# Mutating a nanobody against a putative pterin-4-alpha-carbinolamine dehydratase

The target is a putative bacterial pterin-4-alpha-carbinolamine dehydratase: MAKLTDEELEVFLTNTEGWASQGDAIVKDFPFPGFRAAIAFVNRVADRAEEARHHPDIEIRYNHVRISLSTHDAGGVTEKDVAGAAGIDEAADSEAGAAGPDGG

The starting binder is a nanobody, numbered sequentially along its chain: EVQLVESGGGVVQPGGSLRLSCAASGFTLSDAWMYWYRQAAGIERELIASILPTGQTLYADSVKGRFTISRDNSENTMYLQMNSLRAEDTGLYYCVKKNSDADVSPEELHVWGQGTLVTVSS

Predicted starting complex, target first:
Amino acid sequence: MAKLTDEELEVFLTNTEGWASQGDAIVKDFPFPGFRAAIAFVNRVADRAEEARHHPDIEIRYNHVRISLSTHDAGGVTEKDVAGAAGIDEAADSEAGAAGPDGG
Amino acid sequence: EVQLVESGGGVVQPGGSLRLSCAASGFTLSDAWMYWYRQAAGIERELIASILPTGQTLYADSVKGRFTISRDNSENTMYLQMNSLRAEDTGLYYCVKKNSDADVSPEELHVWGQGTLVTVSS
Repeated sequence: MAKLTDEELEVFLTNTEGWASQGDAIVKDFPFPGFRAAIAFVNRVADRAEEARHHPDIEIRYNHVRISLSTHDAGGVTEKDVAGAAGIDEAADSEAGAAGPDGG
Repeated sequence: EVQLVESGGGVVQPGGSLRLSCAASGFTLSDAWMYWYRQAAGIERELIASILPTGQTLYADSVKGRFTISRDNSENTMYLQMNSLRAEDTGLYYCVKKNSDADVSPEELHVWGQGTLVTVSS
């Protein structure tokens, strides 16, 4: 449960698109074509968070979802948050590429 | 005991290439966050590349597009392929393992190899 050093966090942020440092967390906004797509994404994020036993803060505003990751006990961003961010990016890409039946 | 042994350093001309190796023992390399750091004389160590247990790779802007970190899990070995080398890449290159235990002291956060020297000279 070791925090990333400032240098490690900086390297992570420069290697990803849309993730940014905010306080003791990393945050990213995810836009979707509609509310159902946003909720489907949130459900995939929830599945990953349960498997990892590490949960983000999630804010849903219609078709936009903000994800915030931090490790409270460490007082900041840890390896778990970076791994979580990668999984969340994959969940967003799966929605775009693996759109299942949407009855609408 | 965790041990990290770097090799592959040497003298190379600008624009040249080198491949560094880090042989790891005492742990499974693919379970750990692994890094390459470098240090030029009189300058603080710089984190230049990372490879996560997932295989995700991260690079400092100073080396992005020129250096590639990789690993061979069957050989428990990490690599750094360095292309388009520049004079400012000269320095001692360290293989580093992040200690992920929650209770480690700050001085135990990273385990360092001995370093391998890279000299880029025109």

All structures and binding outcomes here are computed predictions, not measurements.

## CDR2 and the edges of CDR3

The first mutant carries L58Q and Y59F in the binder's CDR2. In the starting design, our initial reference, L58 rests against target F12 and N15, while the backbone of Y59 hydrogen-bonds to N15. With both mutations, the predicted interaction is weaker than the reference's. No reliable pose emerges, but polar glutamine may be a poorer neighbour than leucine for the F12 ring.

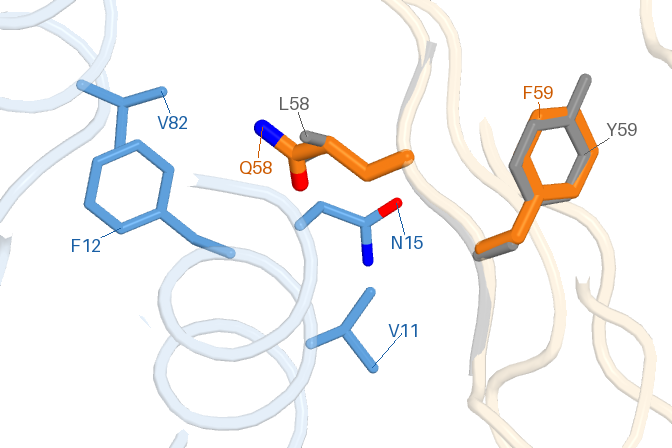
L58Q and Y59F near target V11, F12, N15 and V82, with old side chains gray, new ones orange and target residues blue. The close-ups each come from a single predicted structure, whose polar contacts are dashed; the text follows the consensus of the predictions, so the two can differ.

Next come Y59R and H110Q. Binder Y59 bonds to target N15, and H110, in CDR3, hydrogen-bonds to target E8. With these in place, the target is predicted to be engaged worse than by the reference. The new contacts are uncertain, and either mutation could be responsible.

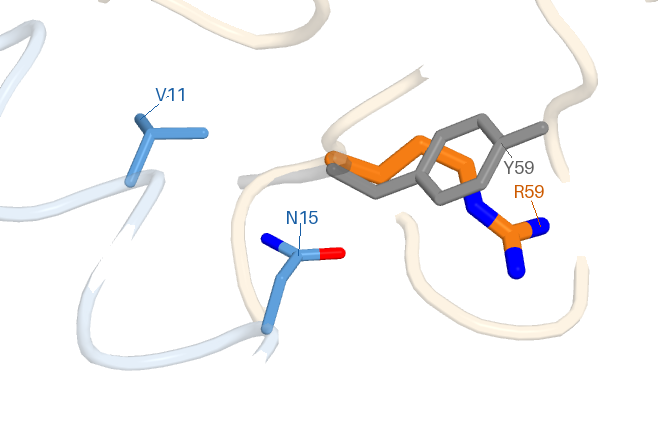
Y59R beside target V11 and N15.

L58F puts an aromatic ring where leucine meets target F12 and N15. This binder is expected to engage the target less tightly than the reference does. Its placement is unclear, though the larger, stiffer side chain may fit this patch less comfortably.

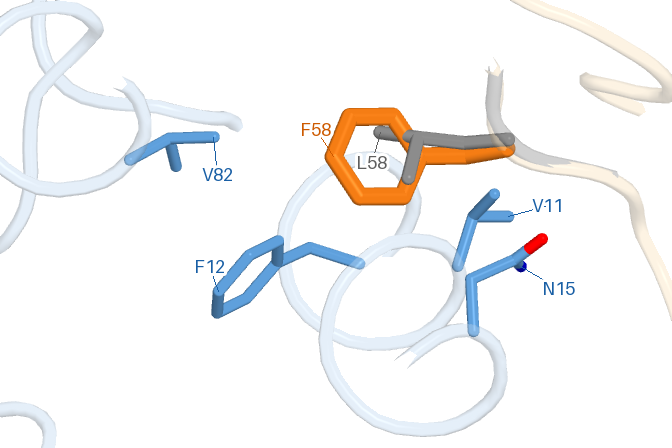
L58F laid onto the reference pose, near target V11, F12, N15 and V82.

Y59F now comes with D101T. Binder Y59 bonds to target N15, while D101 only grazes target M1. The modelled grip neither tightens nor loosens appreciably, so the reference stays. There is no dependable pose, but tolerance of phenylalanine would make sense, since a bond made through the backbone does not need tyrosine's hydroxyl.

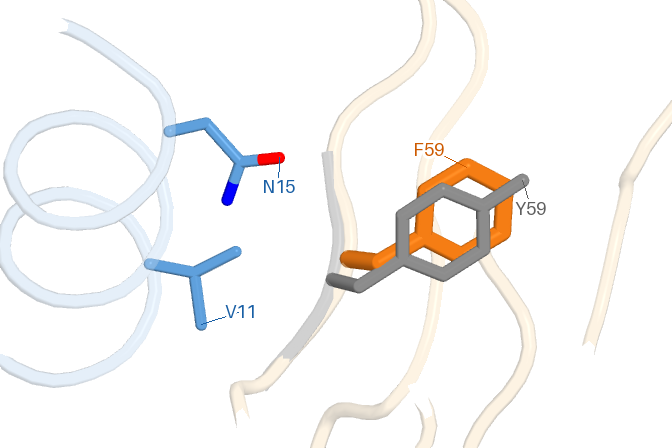
Y59F beside target V11 and N15.

L58N and S100R change the leucine against target F12 and N15 and a serine that brushes target M1 and E79. This mutant is predicted to bind less tightly than the reference. Its contacts cannot be assigned. A polar residue at 58 may again be costly, although the bulky arginine could also contribute.

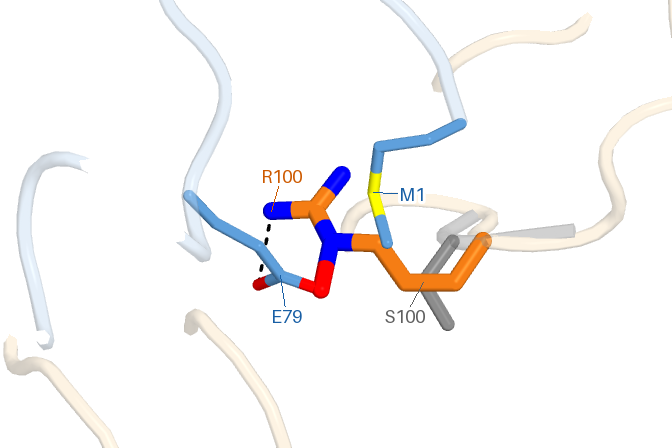
S100R near target M1 and E79.

## Around the target's E8 and E79

The next mutant combines L58F with K98R. Binder L58 lies against target F12 and N15, while K98, in CDR3, hydrogen-bonds to the backbone of target K3 and forms a salt bridge with E8. Carrying both mutations, the binder forms a stronger predicted interaction and becomes the reference.

F58 keeps leucine's partners and adds target V82. R98 bonds to the backbone of target A2 and K3, lies along L4 and E8, and forms salt bridges with E8 and E79. Because L58F alone fares worse, the gain points to K98R. Arginine's broad, positively charged guanidinium group probably helps by reaching the acidic side chains and the backbone at once.

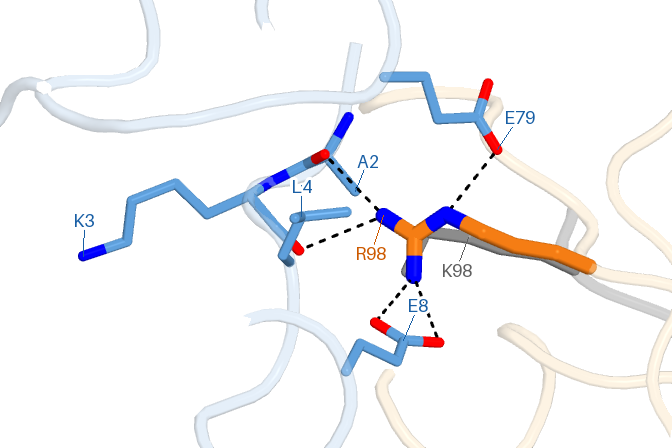
K98R among target A2, K3, L4, E8 and E79.

R98S and S100V alter that arginine, with its links to target A2, K3, L4, E8 and E79, and a nearby serine. In this reference, binder S100 shares a backbone-to-backbone hydrogen bond with target A2 and also bonds to E79. With the pair in place, predicted engagement is far worse. No trustworthy pose results, but serine lacks arginine's reach and charge, and valine has no hydroxyl to offer E79. Either loss could matter.

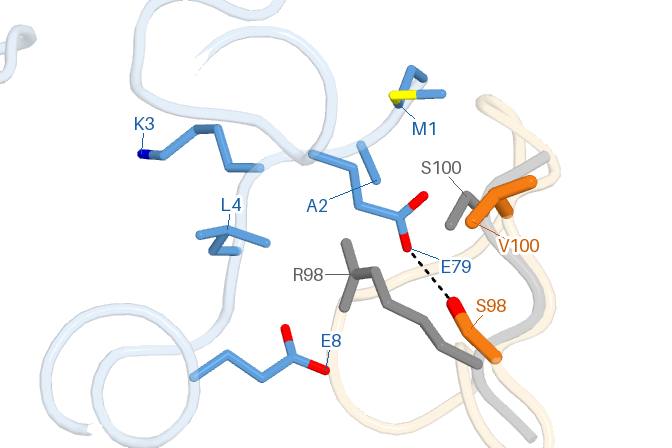
R98S and S100V near target A2, K3, E8 and E79.

T57N and S100Y replace a threonine that skims target N15 and the serine bonded to target A2 and E79. The binder bearing them is expected to hold the target far less tightly than the reference does. Its contacts are unresolved. Tyrosine may be too large for the space serine occupies, though T57N cannot be excluded as a cause.

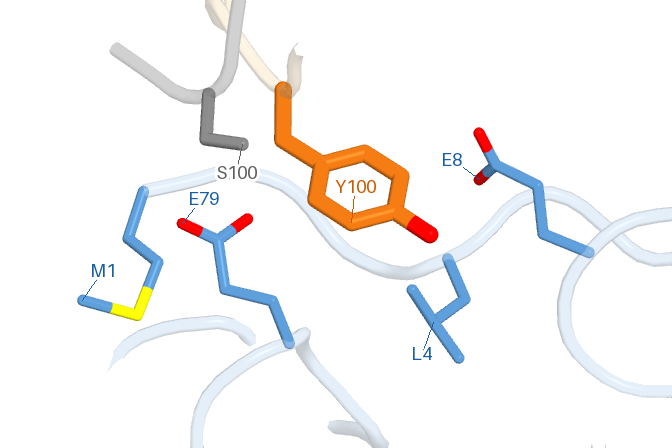
S100Y near target M1, L4, E8 and E79.

W33K changes the CDR1 tryptophan that sits against target L4, E79 and V82. The computed grip loosens greatly, and the binder cannot be placed with confidence. Lysine might seem a natural partner for E79, but it probably cannot replace a broad ring covering the nonpolar L4 and V82.

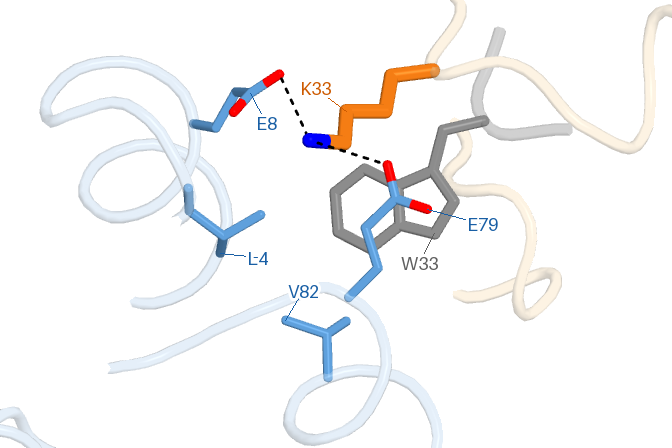
W33K among target L4, E8, E79 and V82.

T57S is paired with H110F. Binder T57 lightly touches target N15, and H110 hydrogen-bonds to target E8. Taken together, the mutations are predicted to tighten binding, and both join L58F and K98R in the new reference.

S57 still only skims N15, while F110 rests against E8 without the hydrogen bond. Packing may be enough here because binder R98 already gives E8 a charged partner. The contacts do not clearly explain the gain, however, and neither mutation can take sole credit.

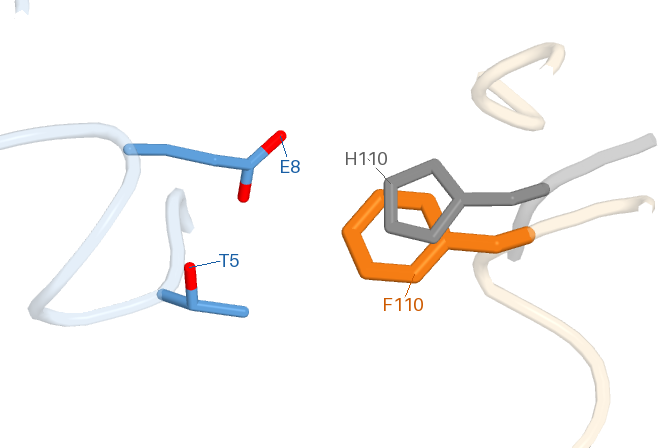
H110F beside target T5 and E8.

L109Y changes a CDR3 leucine in glancing contact with target A2, K3, T5 and E8. Carrying it, the binder forms a far weaker predicted interaction than the reference. Y109 settles against A2, which does not account for so large a loss. Perhaps the bigger ring disturbs how the loop sits, a reminder that a lightly touching position is not necessarily free to vary.

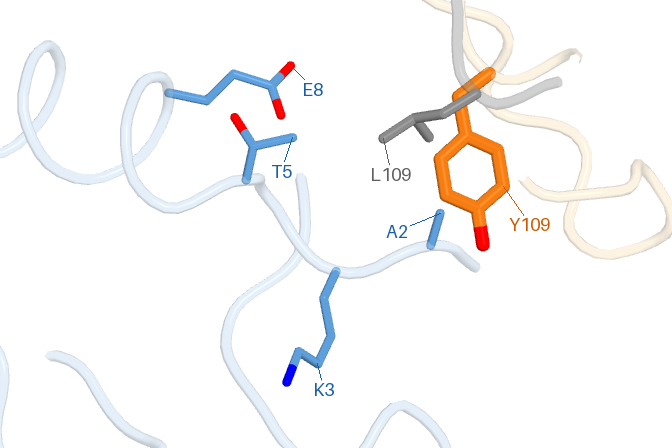
L109Y near target A2, K3, T5 and E8.

R98Q replaces the arginine that now bonds to the backbone of target K3, lies against L4, E8 and E79, and pairs with the charges of those glutamates. With glutamine in place, the target is predicted to be engaged far worse than by the reference. No reliable pose is available. Glutamine can hydrogen-bond but is shorter and neutral, which suggests that charge and reach matter at 98.

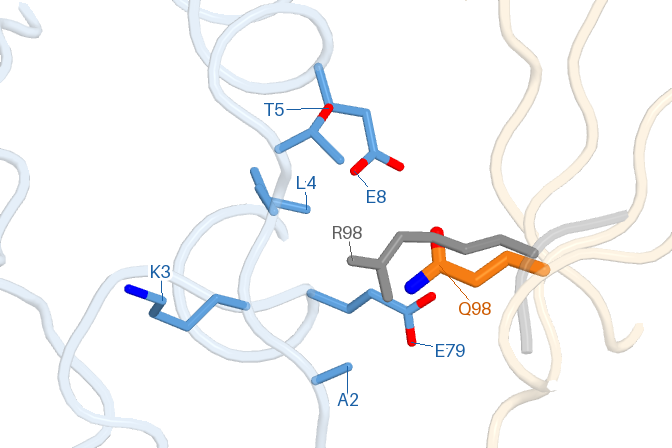
R98Q laid onto the reference pose, near target K3, L4, E8 and E79.

## CDR2 against the target's F12 and N15

F58L restores the starting leucine where phenylalanine touches target F12, N15 and V82. The binder bearing it is predicted to engage the target more tightly and becomes the reference, retaining T57S, K98R and H110F.

L58 contacts F12 and N15 but no longer reaches V82, so touching more of the target is not always an advantage. Leucine probably fits with less strain. This agrees with the earlier single L58F mutant and suggests that phenylalanine was carried forward only because it arrived with K98R.

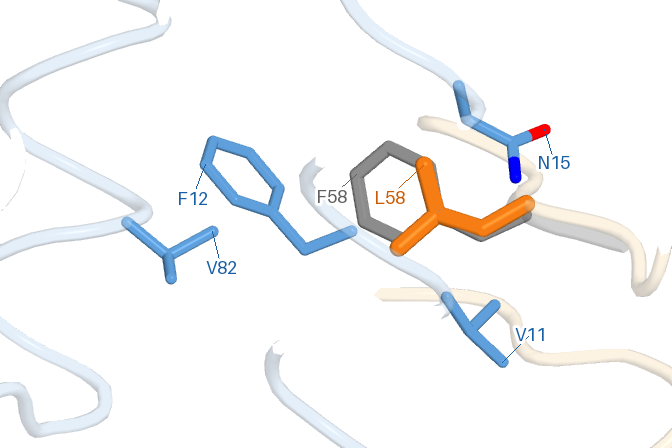
F58L near target V11, F12, N15 and V82.

S57A and L58F change the serine grazing target N15 and the leucine against target F12 and N15. The modelled grip loosens relative to the reference. A57 remains at the fringe of N15, and F58 reaches target V82 again. The preceding comparison suggests that phenylalanine is enough to explain a loss, leaving alanine's effect unknown.

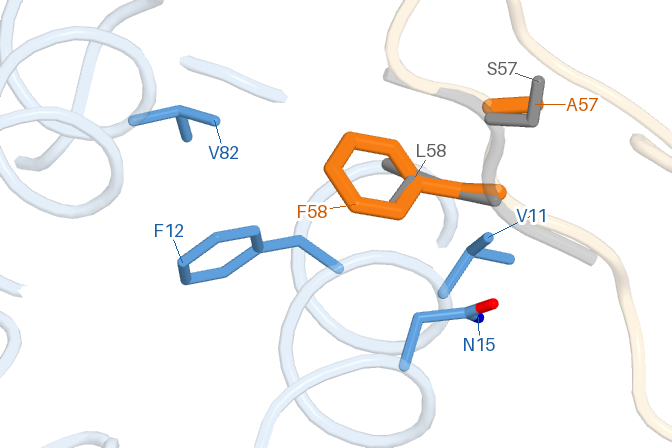
L58F and S57A near target V11, F12, N15 and V82.

## CDR3 and CDR1 near the target's N-terminus

A102D and F110H change an alanine that brushes target M1 and the phenylalanine resting on target E8. This mutant is expected to bind about as tightly as the reference, which is kept.

D102 hydrogen-bonds to the backbone of M1, H110 recovers its bond to E8, and binder R98 gains a bond to the backbone of target A2. These bonds may only repay the cost of taking polar groups out of water, or the two mutations may offset each other.

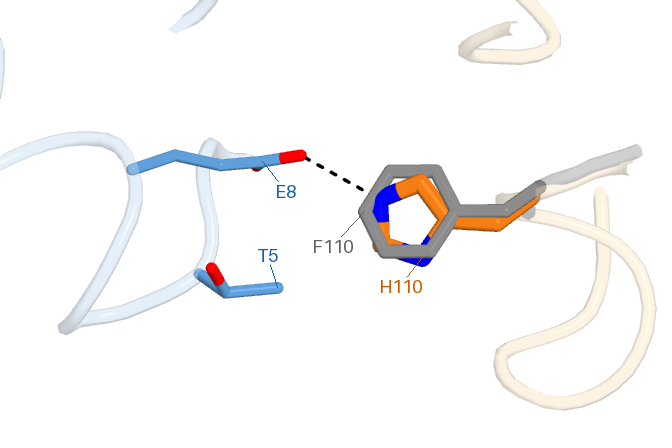
F110H beside target T5 and E8.

W33T comes with R98K. Binder W33 covers target L4, E79 and V82, while R98 bonds to the backbone of target K3 and both packs and forms salt bridges with E8 and E79. Carrying these mutations, the binder forms a far weaker predicted interaction than the reference.

T33 touches only E79, whereas K98 keeps the K3 bond, the salt bridges and the packing against E79. Elsewhere, binder L52 meets target V82, and binder F110 shifts from target E8 to T5. Lost tryptophan packing is a plausible cause, consistent with W33K, but undoing K98R probably costs something too.

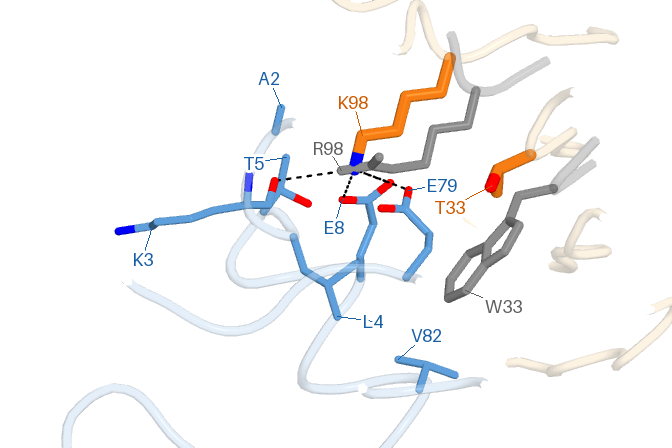
R98K and W33T among target K3, L4, E8, E79 and V82.

## The interface as a whole

The best design carries T57S, K98R and H110F. It is predicted to bind far better than the starting nanobody, with moderate confidence in the modelled interface.

Its sequence is: EVQLVESGGGVVQPGGSLRLSCAASGFTLSDAWMYWYRQAAGIERELIASILPTGQSLYADSVKGRFTISRDNSENTMYLQMNSLRAEDTGLYYCVKRNSDADVSPEELFVWGQGTLVTVSS

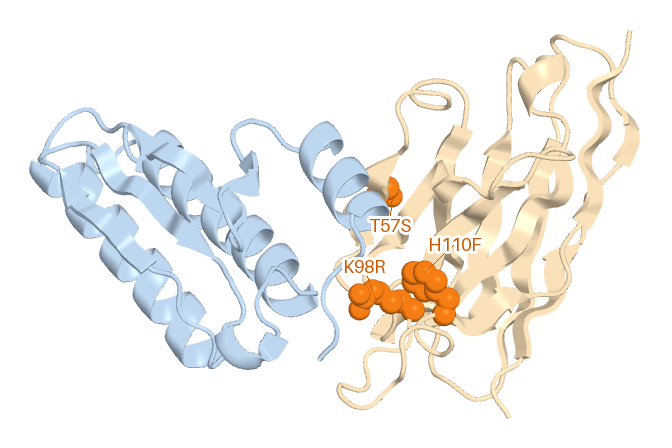
The final complex, with the target pale blue, the binder pale orange and the side chains changed by T57S, K98R and H110F as orange spheres.

The predictions favor a long, positively charged side chain at binder position 98, with arginine the best of those tried, linking target E8, E79 and the K3 backbone. They also favor tryptophan at 33, covering target L4, E79 and V82, and leucine at 58, against target F12 and N15.

A small hydrogen-bonding serine at binder position 100 appears to suit target E79, although it is never changed alone. Binder S57 and F110 are favored as a pair, but histidine at 110 does about as well when accompanied by D102. The binder's remaining contacts come from Y35 on target E8, L47 on E7, E8 and V11, the Y59 backbone on N15, and K64 on the T14 backbone. Of these, only Y59 is varied.

The predictions argue against a neutral residue at 98, giving up the ring at 33, phenylalanine at 58 and tyrosine at 109. Polar amides at 58 and valine or tyrosine at 100 also look unfavorable, though that evidence comes only from double mutants.